The target is the 4-fold beta flower protein from Treponema.

Target sequence: MDYLYDKNGNAVGIMKNNRIYDMNGAYSGQLDGSHVHKSDGSYVGELNNGMVLNMFKVRTPLVPAVPSYEVPPVPPVPRVPFPTIYSDVSDDLFNKD

Starting nanobody, numbered sequentially along the chain: EVQLVESGGGLVQPGGSLRLSCTTSTSLSSLLALGWYRQAPGKQRELVASIALEIYIYYADSMKGRFTISRDNARNTVFLEMNNLTTEDTAVYYCNAEKSTPNGFYSSYWGQGTQVTVSS

Structure prediction before any mutation:
Amino acid sequence: MDYLYDKNGNAVGIMKNNRIYDMNGAYSGQLDGSHVHKSDGSYVGELNNGMVLNMFKVRTPLVPAVPSYEVPPVPPVPRVPFPTIYSDVSDDLFNKD
Amino acid sequence: EVQLVESGGGLVQPGGSLRLSCTTSTSLSSLLALGWYRQAPGKQRELVASIALEIYIYYADSMKGRFTISRDNARNTVFLEMNNLTTEDTAVYYCNAEKSTPNGFYSSYWGQGTQVTVSS
């Protein structure tokens, strides 16, 4: 299990068995290599240094997986803020819009 | 796989100064980030200061220009200079290092901590 963070160092979700869940344990997406897709299969961005970033790639949608549930994770110690030239798109991953 | 050893803690009077050191087992340039955290009794561990990507320096708001983080690449050492200390700065101070891992994640490594006590 690995935590996902926003650029300000706040935990926003977890990855377990190539599935992504928010901090409430709700299924939110899937990982294919470094490529992050929403629960509906649409591409969001790249996993880079524990963040989900728009690195200007284009990927075809995946077939949506059957939703699953995880126990809400224990919040970790906040991470060092990590500046990047890429947009942090973790909000797109965890929002239905 | 990254070992961190803190030193330089101790007892200091209010208004005093102290310099903490953290020596790493690997080159500082091989690390994504280095940071100092602290934990006072009964409180959560909090970020004090950090250096990311060798050049991006962050300080927590409560430090108000009293603390300075720096690094010496030749000695694999990161420092925290603490000035104008108050009793509220009493805590165990921890060194933290982050190293990139495959598949777009990172690993976090912690030192054992060094006690800083500010009392008259």
């Amino acid at each position: 299990m690995d935590y996902l963070y926003d650029k300000n160092g706040n935990a926003v979700g977890i990855m377990k068995n190539n599935r992504i869940y928010d901090m409430n344990g709700a299924y939110s997406g899937q990982l294919d290599g470094s490529h992050v897709h929403k629960s509906d299969g649409s591409y969001v961005g790249e996993l880079n240094n524990g963040m989900v970033l728009n690195m200007f790639k284009v990927r075809t949608p995946l077939v949506p997986a059957v939703p699953s549930y995880e126990v809400p994770p224990v919040p970790p110690v906040p991470r060092v803020p990590f500046p990047t030239i890429y947009s942090d798109v973790s909000d797109d991953l965890f929002n239905k819009d | 796989e990254v070992q961190l050893v803190e030193s330089g803690g101790g007892l200091v009077q209010p208004g005093g100064s102290l310099r903490l050191s953290c020596t790493t087992s690997t080159s500082l340039s091989s690390l994504l980030a280095l940071g100092w955290y602290r934990q006072a009794p009964g409180k959560q561990r909090e970020l004090v200061a950090s250096i990311a990507l060798e050049i991006y320096i962050y300080y927590a708001d409560s430090m108000k220009g009293r603390f300075t983080i720096s690094r010496d690449n030749a000695r694999n050492t990161v420092f925290l200079e603490m000035n104008n200390l108050t009793t509220e700065d009493t805590a165990v101070y921890y060194c933290n290092a982050e190293k990139s891992t495959p598949n777009g994640f990172y690993s976090s490594y912690w030192g054992q901590g060094t006690q800083v006590t500010v009392s008259s």

All structures here are computed, and each effect on binding reflects how a structure prediction model judged the interface, with nothing measured.

## Mutant 1: Y58H

Y58, in the binder's CDR2, rests against target P81. With histidine in its place, the mutant scores level with the parent, the best design so far and here the starting nanobody. H58 keeps the contact, suggesting that either flat ring can cover the proline in this setting. The change is not retained.

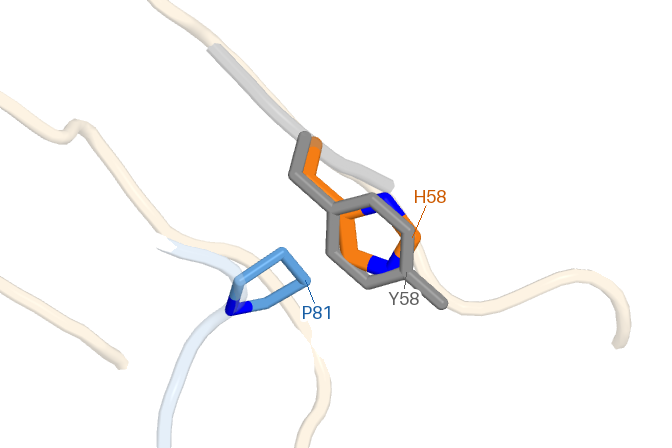
Y58H beside target P81, with the old side chain gray, the new one orange and the target's residues blue. Only one of the repeated predictions is pictured each time, with dashes for its possible hydrogen bonds; the text counts only contacts that most of the models share.

## Mutant 2: S50R

This change replaces a small CDR2 serine that touches target V80. It is predicted to diminish binding and is dropped. The arginine cannot be placed reliably, but a long, charged side chain is probably ill suited to the nonpolar valine.

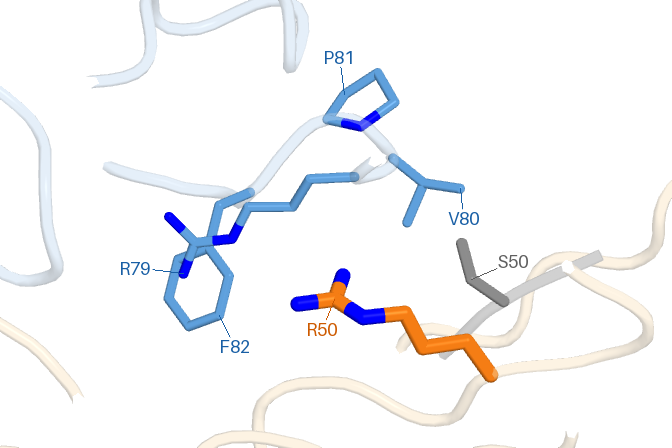
S50R with target R79, V80, P81 and F82.

## Mutant 3: L32Y/G104Q

L32 in CDR1 lies against target N49 and F82, while G104 in CDR3 forms backbone hydrogen bonds with target N49 and G50. Together the changes leave predicted binding essentially unaltered, and neither is kept.

Y32 preserves the leucine's contacts and adds a hydrogen bond to N49. Q104 retains the backbone bonds, touches target L47 and hydrogen-bonds to target N48. Elsewhere contacts are both gained and lost, with binder E98 and Y106 giving up some packing, so the effects may cancel.

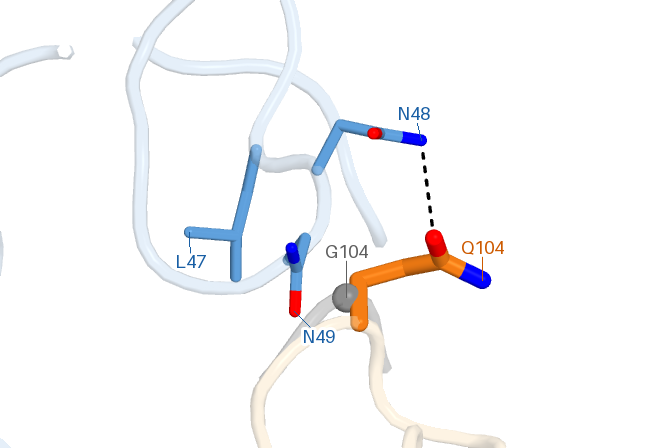
G104Q with target L47, N48 and N49.

## Mutant 4: S100W

S100 in CDR3 only grazes target N49. The tryptophan mutant is a poorer predicted binder, so the parent stands. With no dependable pose, the cause is uncertain, though the large ring may crowd the CDR3 loop against the target.

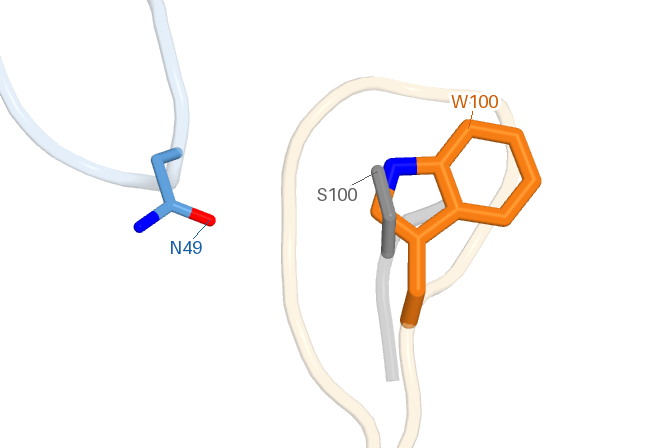
S100W near target N49.

## Mutant 5: S50F/Y58W

Two CDR2 residues are enlarged: S50, which touches target V80, and Y58, which touches P81. The pair is predicted to boost binding, and this mutant becomes the parent.

F50 sits on V80, and W58 spans V80 and P81. The binder's framework L47 also gains contact with target P78 and R79, and binder A52 with P83. The larger rings probably enclose this proline-rich loop more completely, although this mutant alone cannot divide the credit between them.

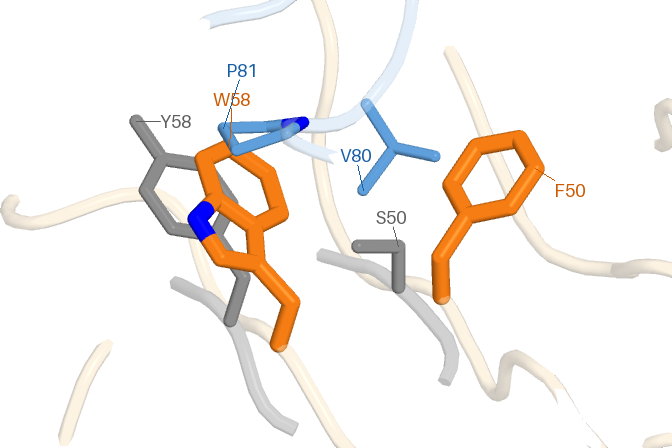
S50F and Y58W with target V80 and P81.

## Mutant 6: Y56Q

The ring of Y56 in CDR2 lies on target P83. Glutamine here is predicted to destabilize the complex severely and is rejected. Its position cannot be modelled with confidence. Aromatic faces stack well on proline, and a flexible amide is probably a poor substitute.

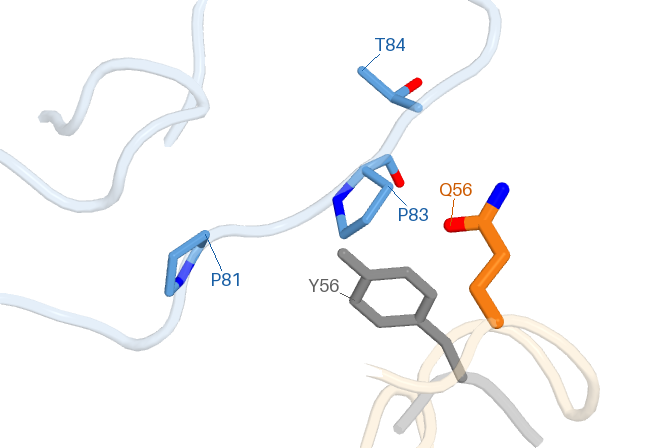
Y56Q with target P81, P83 and T84.

## Mutant 7: F50Y

This change adds a hydroxyl to the binder's ring on target V80. The mutant scores below the parent, and F50 stays. Y50 still meets V80 and binder A52 gains target F82, but binder L47 loses P78 and R79, and binder Y106 loses a hydrogen bond to R79. The hydroxyl may be hard to accommodate without displacing the target loop.

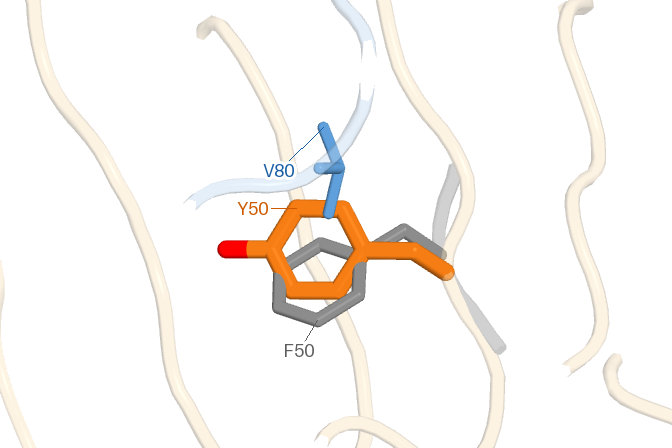
F50Y beside target V80.

## Mutant 8: Y56F

Here the binder's tyrosine on target P83 loses its hydroxyl. Predicted binding is about the same, and the parent is unchanged. F56 lies on P83 as before. Set beside Y56Q, this suggests that the ring is what matters and the hydroxyl is dispensable.

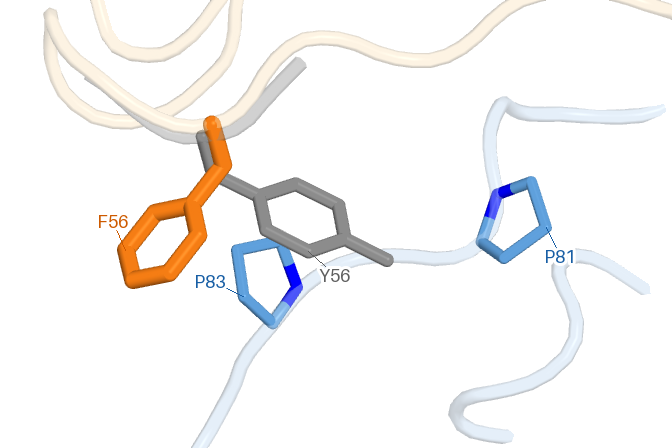
Y56F with target P81 and P83.

## Mutant 9: F50M

Methionine replaces the binder's phenylalanine on target V80. The result is a poorer predicted binder and is set aside. M50 reaches V80, but binder L47 again loses P78 and R79, and binder F105 loses target L4. Hydrophobicity alone seems insufficient, and the rigid shape of phenylalanine may help seat the loop.

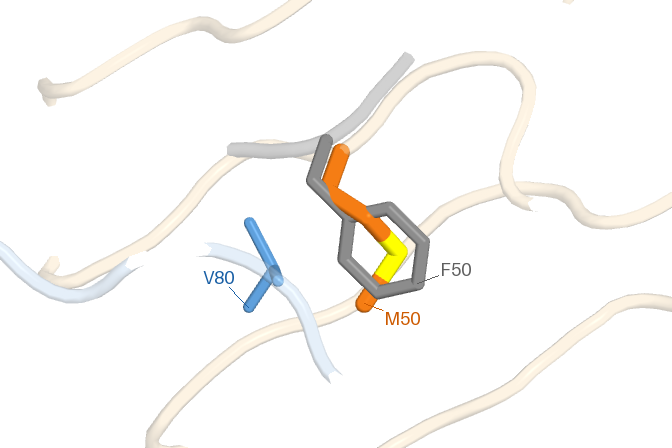
F50M beside target V80.

## Mutant 10: L53F

In the parent, L53 of CDR2 touches target F82 and P83. Phenylalanine is predicted to diminish binding, so leucine remains. F53 contacts only F82, and neighboring binder A52 also loses P83. The bulkier ring may hold this part of CDR2 away from the proline.

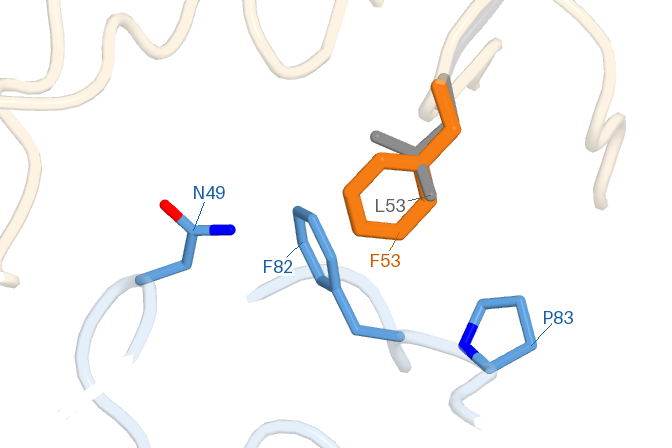
L53F with target N49, F82 and P83.

## Mutant 11: W58H

This change shrinks the binder's ring that covers target V80 and P81. The mutant scores below the parent and is discarded. H58 touches both residues, yet the contacts that binder L47 and A52 gained in mutant 5 disappear. Since histidine matched tyrosine in the starting design, tryptophan's broader surface probably offers something neither smaller ring does, at least alongside F50.

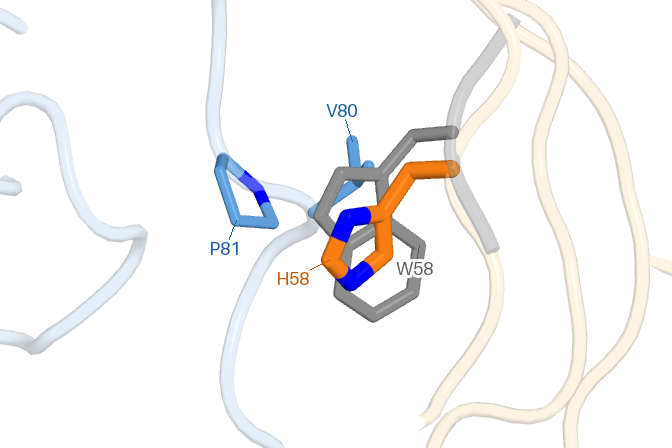
W58H with target V80 and P81.

## Mutant 12: F50S

Binder F50, on target V80, reverts to serine while W58 remains. The reversion is predicted to destabilize the complex and is not kept. S50 and binder A33 both touch V80, but the same added contacts of binder L47 and A52 are lost. With mutant 11, this indicates that both F50 and W58 contribute to the parent's fit.

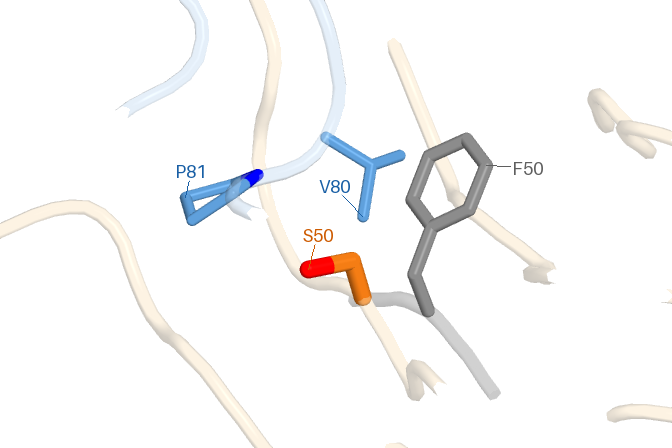
F50S with target V80 and P81.

## Mutant 13: L32R

Arginine replaces the CDR1 leucine that contacts target N49 and F82. This mutant is a much poorer predicted binder, and L32 is retained. No trustworthy pose emerges. Tyrosine was tolerated here in mutant 3, so charge is a likelier problem than size, given the nonpolar F82 and the positive target R79 nearby.

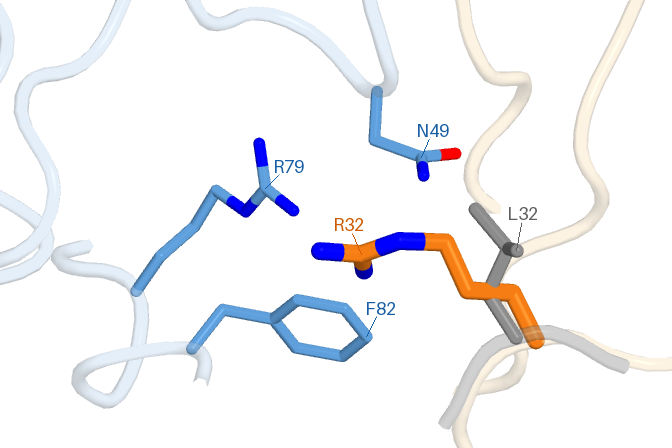
L32R with target N49, R79 and F82.

## Mutant 14: A52I

A52 in CDR2 offers only a methyl group to target P83. Isoleucine is predicted to boost binding greatly, and the mutant becomes the parent.

I52 contacts V80, F82 and P83 together, probably filling a nonpolar space that alanine left open. This appears to outweigh the loss of binder L53's contact with P83 and of a hydrogen bond from binder S100 to target N49.

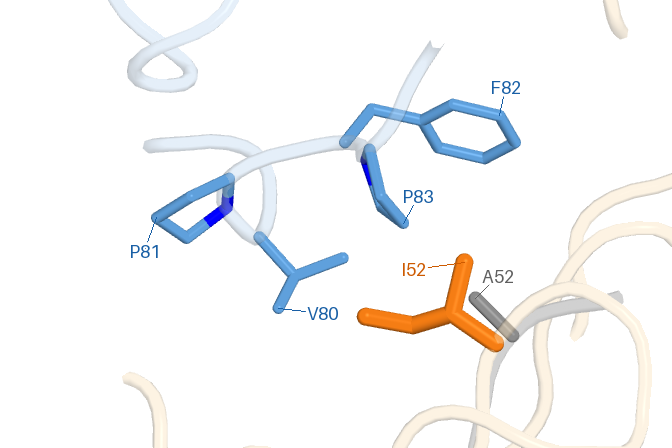
A52I with target V80, P81, F82 and P83.

## Mutant 15: G104P

Proline replaces the CDR3 glycine whose backbone pairs with target N49 and G50. The mutant scores below the parent and is dropped.

P104 touches target L47 and keeps the bond to N49, but the bond to G50 is gone. Binder L32 and F105 also lose contacts, while binder A33 and E98 gain target F82. Glutamine preserved the backbone pairing, so the likely cause is proline's missing amide hydrogen and restricted backbone.

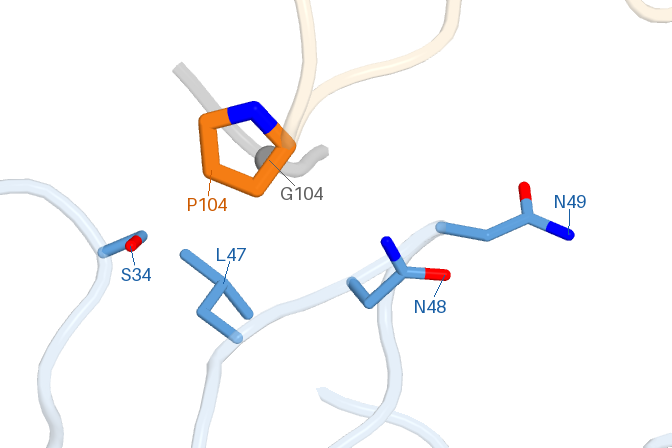
G104P with target S34, L47, N48 and N49.

## Mutant 16: L53V

This change shortens the CDR2 leucine, which now touches only target F82. It is predicted to diminish binding, and the parent stands. V53 makes no consistent contact with the target, and new contacts from binder I55 to P83 and binder Y56 to the P81 backbone apparently do not compensate. With valine seemingly too short and phenylalanine too bulky, leucine looks well matched.

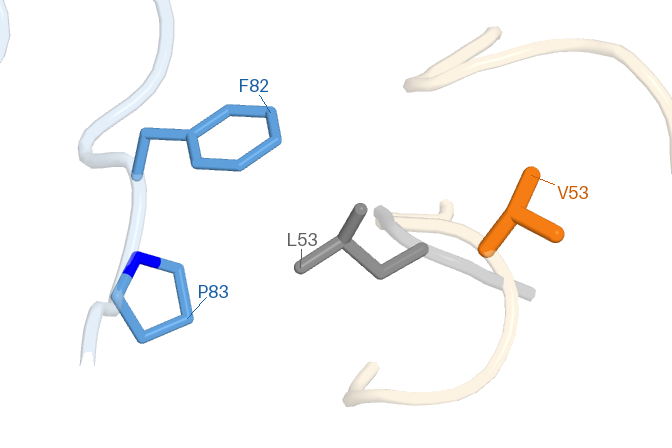
L53V with target F82 and P83.

## Mutant 17: N103L

N103 in CDR3 makes only glancing contact with target D2 and L47. The leucine mutant is a better predicted binder and becomes the parent.

L103 settles against target G33, where the absence of a side chain may leave room for nonpolar packing on the backbone. Binder S100 regains its hydrogen bond to target N49 and binder Y106 also reaches N49, although binder F105 loses target L4. The change may therefore seat CDR3 more favorably as well.

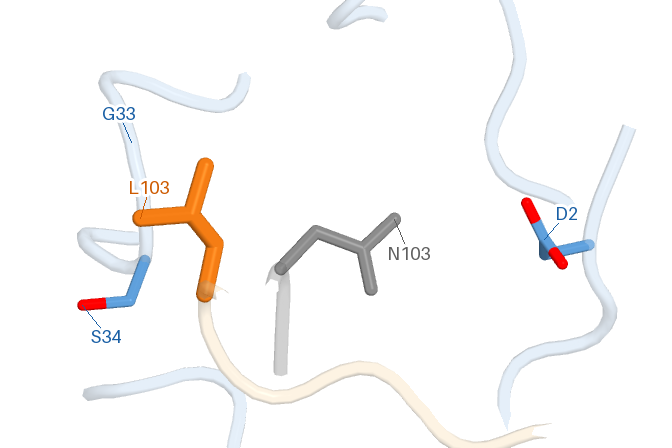
N103L with target D2, G33 and S34.

## Mutant 18: Y106D

Y106 in CDR3 contacts target Y5, N49, G50 and R79. With aspartate there, the mutant scores far below the parent and is rejected.

The binder shifts its pose, and D106 forms a salt bridge with target K57. Binder R45, L47 and L53 lose their contacts with target V77, P78 and F82, respectively. The tyrosine probably anchors the binder across separate target segments, a role that a small, charged group cannot fill.

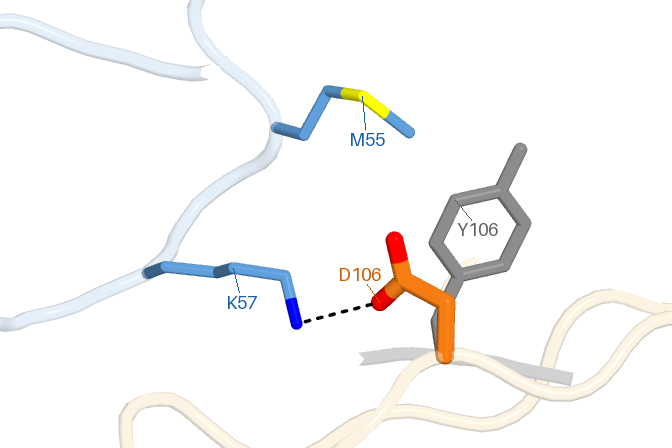
Y106D with target M55 and K57, the old binder superimposed on the new pose.

## What the target favors

The best design is mutant 17, which carries S50F/A52I/Y58W/N103L. It scores far above the starting nanobody, and its interface is predicted with confidence.

Final sequence: EVQLVESGGGLVQPGGSLRLSCTTSTSLSSLLALGWYRQAPGKQRELVAFIILEIYIWYADSMKGRFTISRDNARNTVFLEMNNLTTEDTAVYYCNAEKSTPLGFYSSYWGQGTQVTVSS

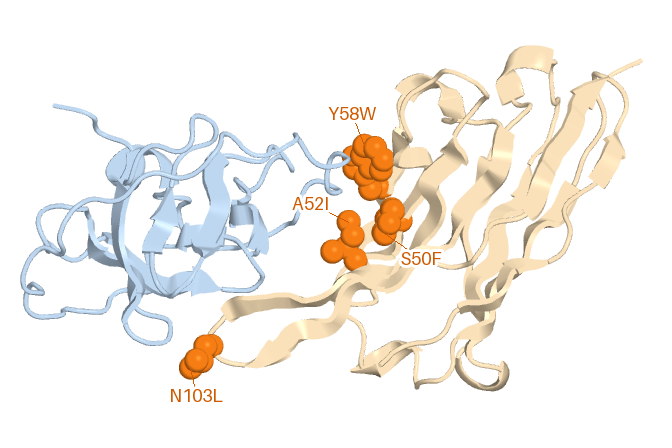
The final complex, with the target pale blue, the binder pale orange and side chains that differ from the start shown as orange spheres.

The predictions favor close, nonpolar coverage of the target loop from V77 to P83. In the binder, this means phenylalanine at 50 on V80, tryptophan at 58 across V80 and P81, and isoleucine at 52 against V80, F82 and P83. Position 53 suits leucine on F82, position 56 an aromatic ring on P83, and position 32 an uncharged residue that can pack on F82 and N49. Binder Y37, R45, L47 and W110 line the start of the loop, and binder E98 forms a salt bridge with target R79, though these positions were not varied.

In CDR3, the predictions favor leucine at 103 against target G33, a backbone at 104 able to pair with target N49 and G50, and tyrosine at 106 linking that turn to target Y5 and R79. Binder F105, also untested, covers target D2, M15 and L47.

They disfavor charge at binder positions 32, 50 and 106, loss of the ring at 56, tryptophan at 100 and proline at 104. Fit is narrow at 50 and 53, where even conservative changes diminish predicted binding. New hydrogen bonds or salt bridges are not enough in themselves, and the predicted gains come from well-fitted hydrophobic side chains.